A phenylalanine sits just past three consecutive prolines near the N-terminus of the target, a PRC-barrel domain-containing protein from Hyphomicrobiales. It belongs to a long loop that, with several strands and a short helix, makes up the site addressed here by a 94-residue minibinder. However believable they look, the structures and binding effects below are computed predictions, not measurements.

Target sequence: MQPPPSFIGSDQPAPEPWDAAEAEWLLGQYALVGVTWAFDDGDLVGQYHDQVILTDPVTGISVACEGRWKGEMLVLPPALSWFERAKPGEYRLRSTGETVTNPDVLSTWRIAMDGR

Starting binder: QKIYDYSINWEIQSRKKQKTYKFKKNKTEEEQYEQSIETYKKAYKNLGKKPLTEEEIEKIAEKVKKKVKKEKLDPFERSVLFERLLSKKILENN

This is the structural model for those sequences.
């Protein structure tokens, strides 16, 4: 089980034109975030629930974790389209055993860490 | 409103739906620390808690950087540990 890494090091622009209205809407939303860090020698997997606290086209999307990872922050690349509206319901995070009721958005990431 | 239970397959579903972000290695280790510090300064303002000044955040970051450099870790592992410790220290003061 992996605590949320604070990952910063990408300087890639957003993969699409920055939609300022979507960025503003995403700010403050409650997210379920799944991340797989893919290394040459294996993967690390984390699942988090968190509030979006910064949406920035350069430094990315920062989230403040709650529950098991309360007090941690996670920085995601600046890809607004990687967040999708969540259907209402109960979501269980298999890696932590936590249940989140009616999150606002879901986001799943695989980060290829070639050249570590 | 219908209640859905995604409980048993969230990890598997996350992997199958994952988009891949290729990490582009363009920064030195020191440049990554600098980017981390600036990102946390911006994000911290939005936490709605008692503010630390930018000077206070920089002082915390320097202490954390020194601690992390003592570890026998590769540069990527050091940057991950730096980010973890920095975020904990910053949030601990709120």
């Amino acid at each position: 089980m992996q605590p949320p890494p604070s990952f910063i090091g990408s300087d890639q622009p957003a993969p699409e034109p920055w939609d300022a209205a979507e960025a503003e809407w995403l700010l403050g939303q409650y997210a379920l975030v799944g991340v797989t860090w893919a290394f040459d020698d294996g993967d690390l997997v984390g699942q988090y629930h968190d509030q979006v606290i910064l949406t920035d086209p350069v430094t990315g999307i920062s989230v403040a974790c709650e529950g098991r990872w309360k007090g941690e922050m996670l920085v995601l690349p600046p890809a607004l389209s990687w967040f999708e509206r969540a259907k209402p319901g109960e979501y269980r995070l298999r890696s932590t055993g936590e249940t989140v009721t009616n999150p606002d958005v879901l986001s799943t990431w695989r980060i290829a860490m070639d050249g570590r | 409103q219908k209640i859905y239970d995604y409980s048993i397959n969230w990890e598997i579903q996350s992997r199958k739906k994952q988009k891949t972000y290729k990490f582009k290695k363009n920064k030195t280790e020191e440049e990554q620390y600098e980017q981390s510090i600036e990102t946390y300064k911006k994000a911290y303002k939005n936490l709605g808690k008692k503010p630390l000044t930018e000077e206070e955040i920089e002082k915390i970051a320097e202490k954390v950087k020194k601690k992390v450099k003592k570890e026998k870790l590769d540069p990527f592992e050091r940057s991950v540990l730096f980010e973890r410790l920095l975020s904990k220290k910053i949030l601990e003061n709120n």

Each trial makes one or more swaps in the template, meaning the best binder so far, which at first is the starting design. A variant replaces the template only if it is predicted to bind better.

Is Val80Ile predicted to be good or bad for binding? Good. This residue of the binder's fourth helix rests against target Pro5 both before and after. Nearby, binder Phe76 gains contact with the target's Pro5 and Trp37, and binder Asp74 with its Arg116. Isoleucine's extra carbon may help this nonpolar patch fit more snugly. The swap enters the template.

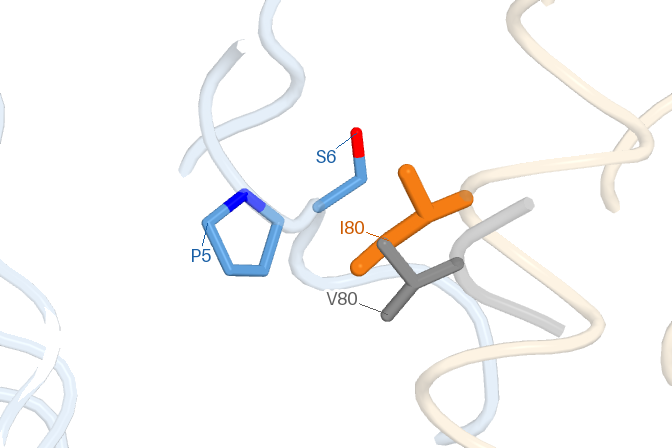
Val80Ile beside target Pro5 and Ser6, with the old side chain gray, the new one orange and target residues blue. Only one of the repeated predictions is pictured each time, with dashes for its possible hydrogen bonds; the text follows the consensus of the predictions, so the two can differ.

Might the variant with Lys2Arg, Tyr4Asn and Tyr40Phe be expected to bind more poorly? No; binding should be similar. Both swaps in the binder's opening loop lose backbone hydrogen bonds to target Glu90, and position 4 also leaves target Tyr91 and Arg92. In the second helix, Phe40 keeps the tyrosine's contact with target Met73. A new salt bridge from binder Glu11 to target Arg94 may offset some losses. The template stays.

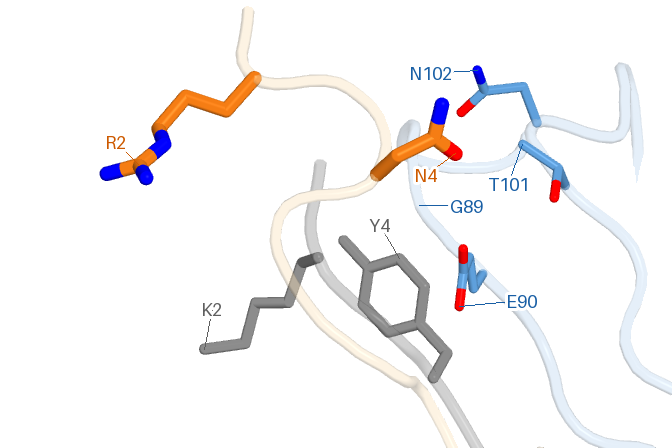
Tyr4Asn and Lys2Arg near target Gly89, Glu90, Thr101 and Asn102, with the old binder laid onto the new pose.

Does Lys24Thr strengthen the binder's hold on the target? No, predicted binding gets weaker. This loop lysine only grazes the target's Gly9, Ser10 and Gln12, whereas threonine lies against its Asp11. Removing a positive charge near that aspartate could be unfavorable, and binder Asp74 also loses some contact with target Arg116. Lysine is kept.

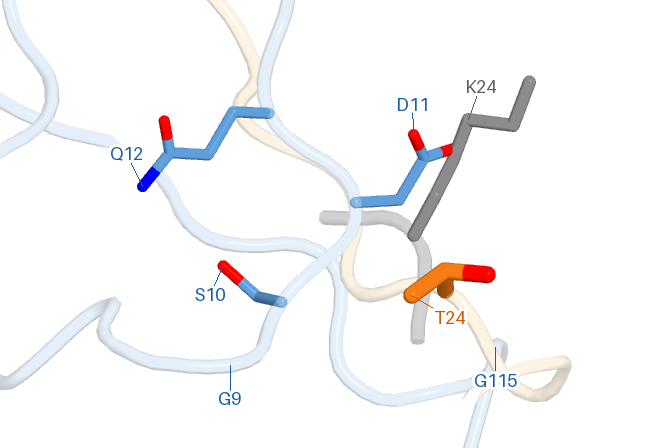
Lys24Thr with target Gly9, Ser10, Asp11 and Gln12.

How do Ile3Val, Tyr21Leu and Thr39Ser change affinity? They probably lower it sharply, and the variant cannot be placed reliably on the target. In the template, Tyr21 sits on a strand paired with target Arg110 and Ala112, hydrogen-bonds to target Gln12, and contacts the target's Pro15, Pro77, Trp82 and Ile111. Leucine offers neither the broad ring nor the hydroxyl. The other swaps each remove a carbon, at position 3 beside target Glu90 and at 39 beside target Ile8, Thr59 and Val75. Tyr21Leu is the likeliest culprit, but is not tested alone.

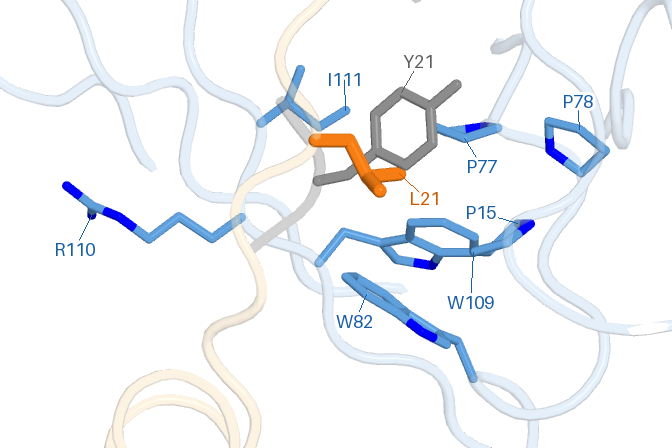
Tyr21Leu among target Pro15, Pro77, Trp82 and Ile111.

Are Lys19Ile, Phe23Tyr and Glu77Lys good or bad for predicted binding? Bad, and no dependable pose emerges. In the template, the strand residue Lys19 lies on target Trp82, and Phe23 nestles against target residues 7 to 10 and Met113. Glu77, in the fourth helix, forms a salt bridge with target Arg116. Lysine there would turn attraction into repulsion, a plausible cause, though the three effects cannot be separated.

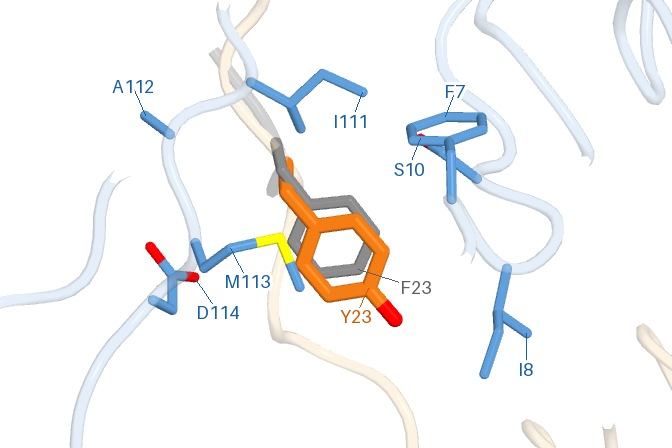
Phe23Tyr with target Phe7, Ile8, Ser10 and Met113.

Might Phe23Glu, Phe76Lys and Arg84Lys be expected to weaken binding? Yes, much poorer binding is expected, with the binder's placement left uncertain. Two aromatic rings become charged side chains: Phe23 beside target Phe7 and Met113, and Phe76 against target Pro5, Trp37, Phe39 and Met113. Burying charges on such greasy surfaces is usually costly. Arg84Lys looks milder, since it retains the charge that pairs with target Glu72.

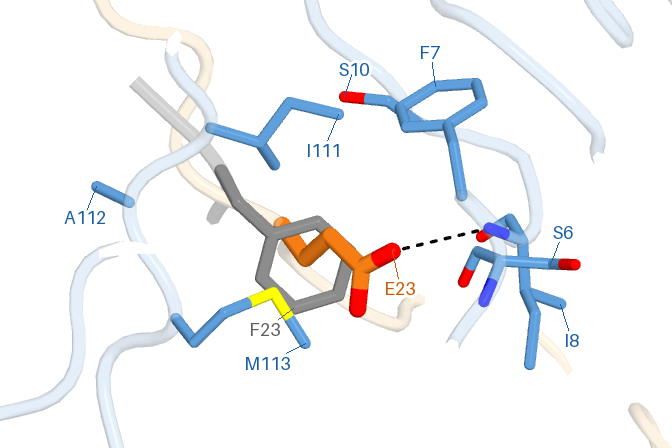
Phe23Glu with target Phe7, Ile8, Ile111 and Met113.

Do Ala43Asp, Asn46Gln and Asp74Arg tighten the binder's grip? No, modelled binding gets far weaker, and no trustworthy complex is found. Ala43, in the second helix, fits against the target's Ile53, Leu54 and Met73, a poor setting for a carboxylate. Asn46 hydrogen-bonds to the backbone of target Ile53, a geometry that longer glutamine may miss. Asp74Arg replaces a salt bridge to target Arg116 with like charges. Any of these could contribute.

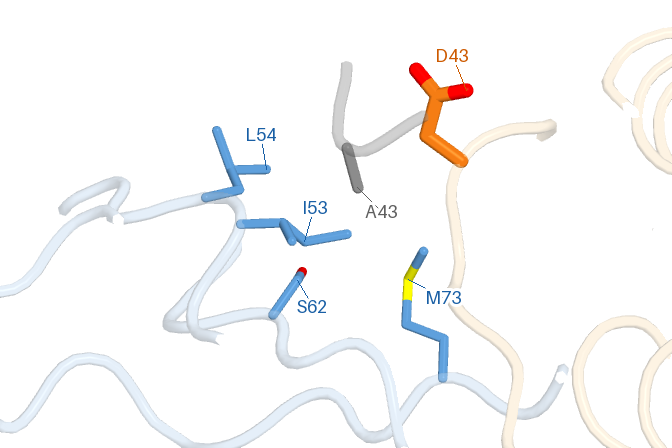
Ala43Asp near target Ile53, Leu54 and Met73, with the variant laid onto the earlier design's pose.

How does Ser7Trp change affinity? It probably lowers it. This serine in the binder's opening loop hydrogen-bonds to target Gln47 and the backbone of target Arg94. Tryptophan trades those bonds for packing along target residues 92 to 94. The pose shifts, and binder residues 2 and 4 lose their backbone bonds to target Glu90, suggesting that the ring fits only by displacing its neighbors. The template is unchanged.

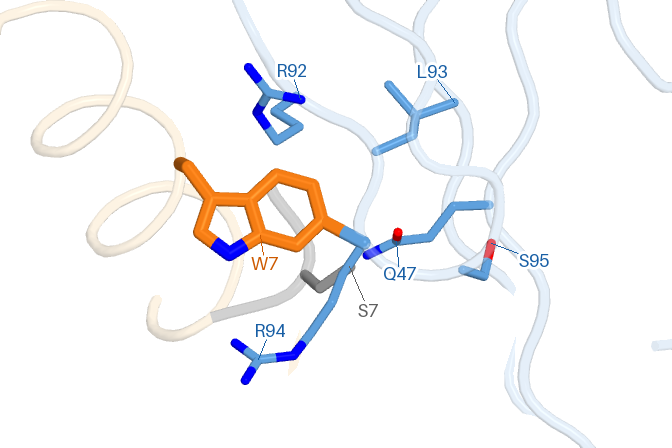
Ser7Trp with target Gln47, Arg92, Leu93 and Arg94, the old binder laid onto the new pose.

Good or bad for binding: Asp5Glu with Phe23Tyr? Good, the prediction says. Position 5 gives up its salt bridge with target Arg94 and makes only glancing contact. Tyr23 keeps most of phenylalanine's packing and the backbone pairing with target Ala112, while binder Pro75 newly reaches target Arg116. These contacts do not readily explain the gain. They do show that tyrosine can fit at 23, which points toward the other swaps in the fifth trial. Both changes are carried forward.

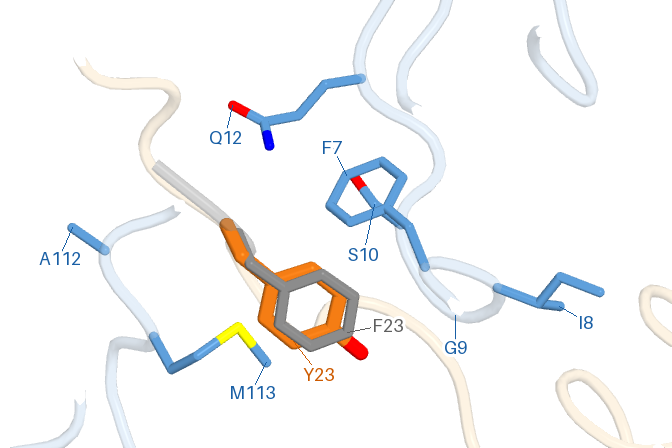
Phe23Tyr with target Phe7, Ser10, Ala112 and Met113.

Should Tyr6Phe with Glu83Gln be expected to bind more poorly? Yes, poorer binding is predicted. Binder Tyr6 hydrogen-bonds to the target's Gly34, Ser107 and Thr108 and pairs its backbone with the target's Arg92 and Arg94, but Phe6 finds no lasting contact. In the fourth helix, Gln83 loses glutamate's hydrogen bond to target Ser6. Binder residues 74 to 76 shed contacts too, so the loosening appears widespread.

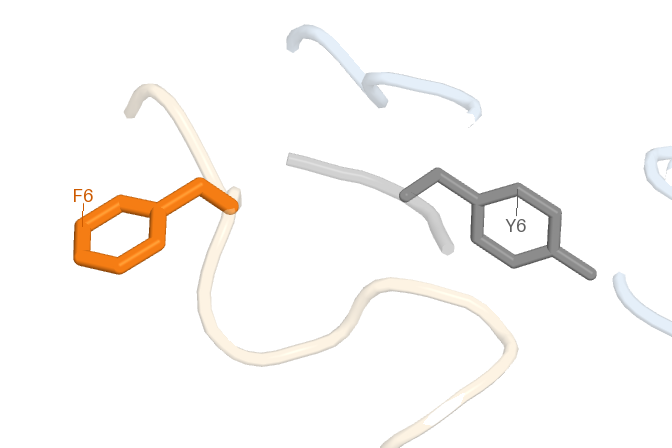
Tyr6Phe, with the old binder laid onto the new pose and no target residue close enough to draw.

Do Tyr6Phe, Ile8Ser and Asp74Leu strengthen the hold? No, computed binding gets weaker. Here Phe6 does settle among target Leu32, Val33, Leu93 and Leu106, though with fewer hydrogen bonds than tyrosine. In the same binder loop, Ser8 gives up packing on target Val35 and Val45 and bonds to the backbone of target Gly46. Leu74 still touches target Arg116 but cannot form a salt bridge, which may account for part of the decline.

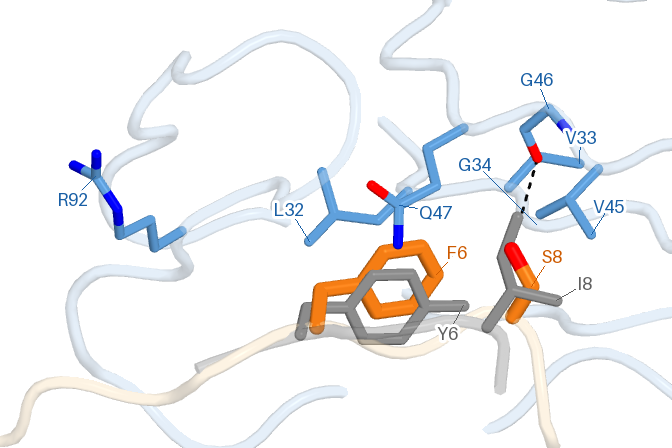
Tyr6Phe and Ile8Ser with target Leu32, Val33, Gly34, Gly46 and Gln47.

How is affinity affected by Glu5Asp, Tyr6Phe and Ile8Ser? It probably falls. Position 5 remains on the fringe of the interface, Phe6 again lies on target Leu32, Val33 and Leu93, and Ser8 merely brushes the strands that isoleucine packs against. Binder Asp74 and Phe76 lose packing on target Arg116 and Leu44, respectively. The variant also undoes one of the ninth trial's swaps, so the cause is ambiguous.

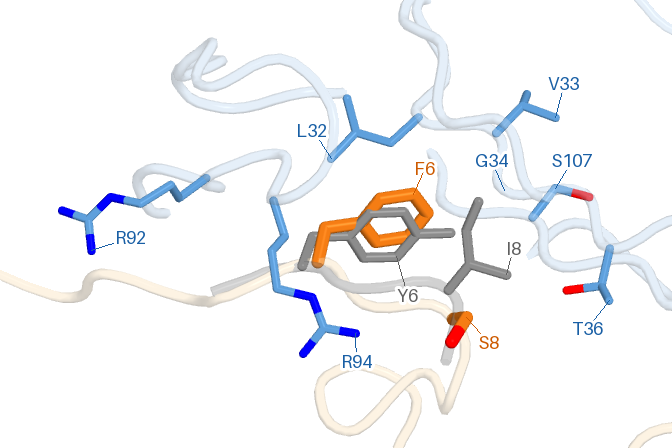
Tyr6Phe and Ile8Ser with target Leu32, Val33, Gly34, Thr36 and Arg92.

Are Gln35Ser, Pro75Lys and Arg84Tyr predicted to be good or bad? Very bad, with no convincing pose. Gln35 reaches from the second helix to the backbone of target Gly9 and Ser10, and serine is probably too short to do so. Pro75Lys brings positive charge toward target Arg116, while Arg84Tyr removes the salt bridge partner of target Glu72. All three could hurt.

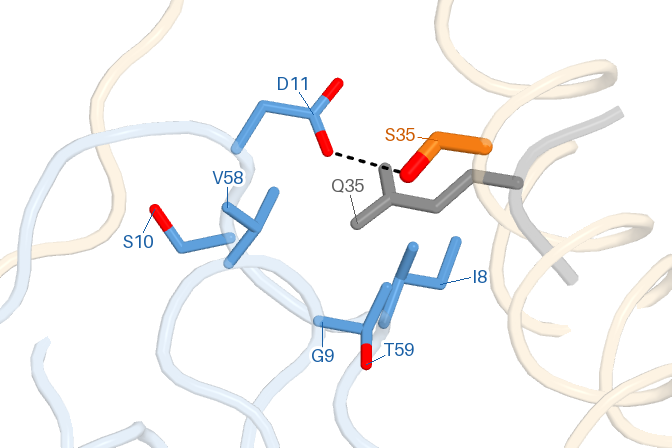
Gln35Ser with target Ile8, Gly9, Ser10 and Asp11.

Might Tyr40Phe with Glu83Gln be expected to bind less well? Yes, weaker binding is expected. Position 40 stays on target Met73, and position 83 exchanges a hydrogen bond to target Ser6 for one to the backbone of target Phe7. Those modest changes explain little. Farther off, binder Lys22 and Lys24 lose target Gln12, and binder Asp74 loses packing on target Arg116.

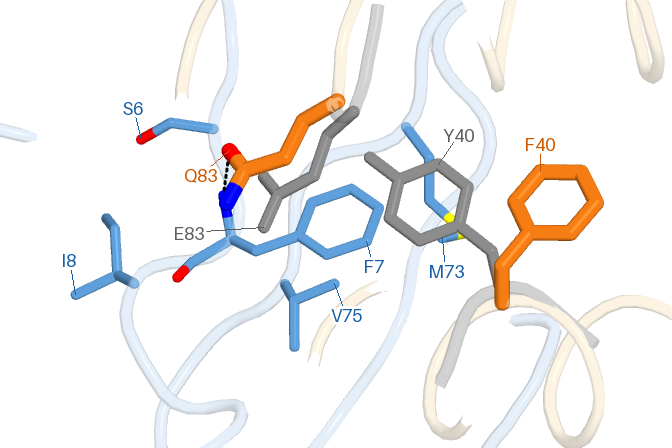
Glu83Gln and Tyr40Phe with target Ser6, Phe7, Ile8 and Met73.

Do Tyr6Phe, Ile8Ser and Leu91Asn strengthen binding? No, predicted binding stays roughly where it was. Phe6 again finds the patch around target Leu32, and Ser8 retains only target Gly34. Late in the fourth helix, Asn91 replaces leucine's packing on target Gly71 with a hydrogen bond to its backbone. Either that bond compensates, or the third swap mattered in each of the two similar variants. The template stands.

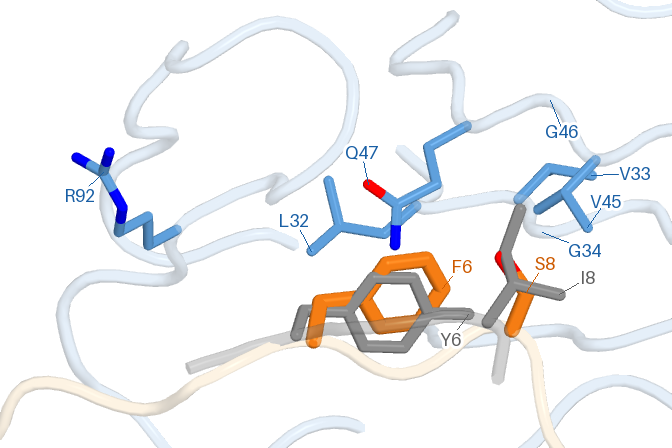
Tyr6Phe and Ile8Ser with target Leu32, Val33, Gly34, Val45 and Gln47.

How do Tyr6Phe, Asn26Thr and Ser36Asp change affinity? They probably raise it. Phe6 is left skimming target Glu90, and Thr26 drops the loop's hydrogen bond to target Asp11. However, Asp36 in the second helix now meets target Phe7, and binder Gln18 and Tyr21 gain hydrogen bonds to the backbone of target Trp109 and Pro13, respectively. The benefit may come from this resettling, and no single swap can claim it. All three join the template.

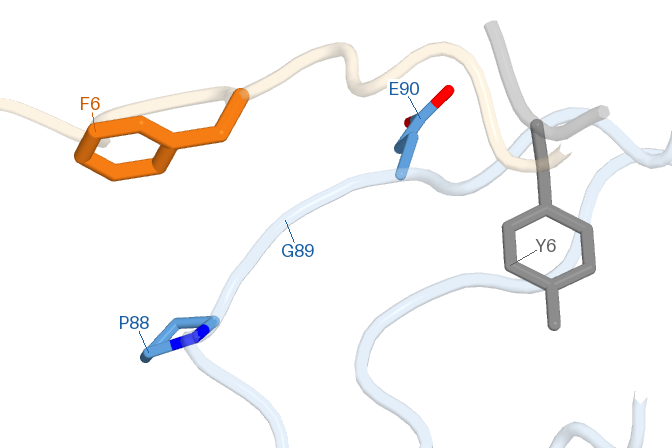
Tyr6Phe near target Pro88, Gly89 and Glu90, with the old binder laid onto the new pose.

Is Ile8Ser alone good or bad for binding? Neither, by prediction. Binder residue 8 moves from target Glu90 and Tyr91 to target Gly34. Binder Phe6 gains target Val33 and Gly34 just as binder Trp10 loses them. This end of the binder seems to have several comparable arrangements, and isoleucine stays.

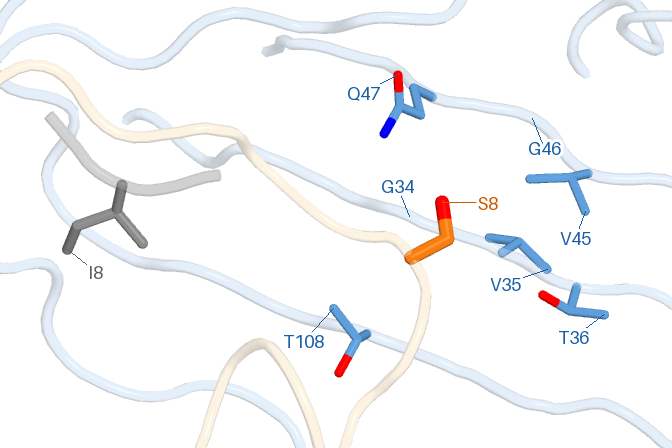
Ile8Ser with target Gly34, Val35, Val45 and Gln47, the old binder laid onto the new pose.

Might the variant with Trp10Pro, Tyr40Phe and Glu83Gln be expected to bind more poorly? No; it should bind better. In the first helix, Pro10 exchanges tryptophan's broad footprint for contact with target Val45. Phe40 packs against target Phe7 and Met73. In this template Glu83 sits close to target Glu72, and neutral Gln83 replaces the likely repulsion with a hydrogen bond. The same swaps at 40 and 83 fared worse on an earlier template, so their value may depend on the pose or on Pro10. All three are adopted.

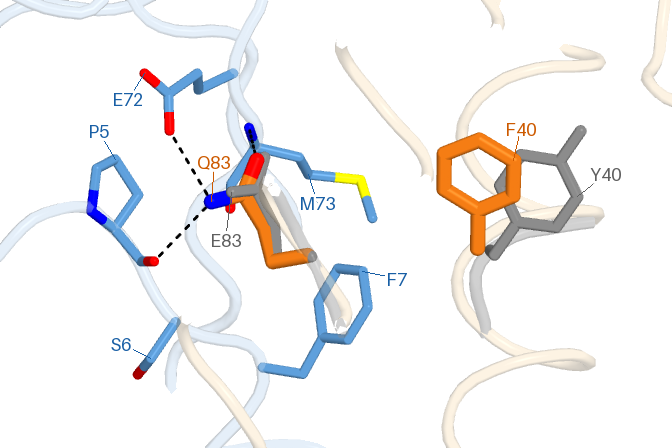
Glu83Gln and Tyr40Phe with target Pro5, Phe7, Glu72 and Met73.

That variant is the overall best, with a confidently modelled interface and far better predicted binding than the start. It carries Asp5Glu, Tyr6Phe, Trp10Pro, Phe23Tyr, Asn26Thr, Ser36Asp, Tyr40Phe, Val80Ile and Glu83Gln.

Final binder: QKIYEFSINPEIQSRKKQKTYKYKKTKTEEEQYEQDIETFKKAYKNLGKKPLTEEEIEKIAEKVKKKVKKEKLDPFERSILFQRLLSKKILENN

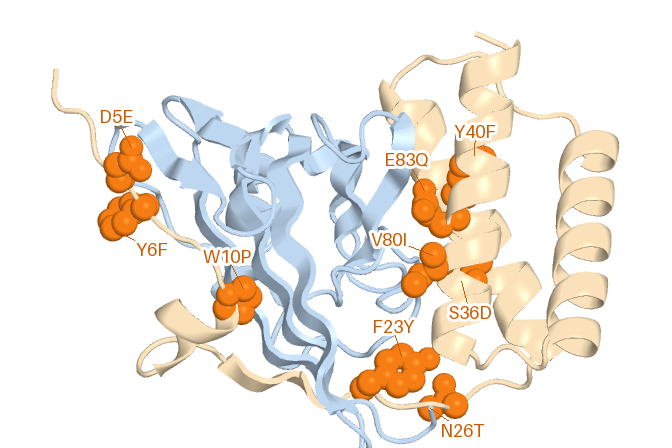
The whole final complex, with the target pale blue, the binder pale orange and side chains that differ from the start as orange spheres.

For this target, the predictions favor a binder that pairs a strand with target Arg110 and Ala112 and wraps helices around the N-terminal loop, especially target Phe7. They favor aromatic rings at binder positions 21, 23, 40 and 76, isoleucine over valine at 80, and a small nonpolar residue at 43. Glutamine suits binder position 83 in the final pose, with arginine at 84 pairing with target Glu72, and lysine is preferred to threonine at 24. The binder's first ten residues are more adaptable, though tryptophan at 7 is disfavored. Although the evidence comes from combined swaps, the predictions also argue against charges at binder positions 23, 43 and 76, shortening binder Gln35, and placing positive residues at 74, 75 or 77, where the binder faces target Arg116.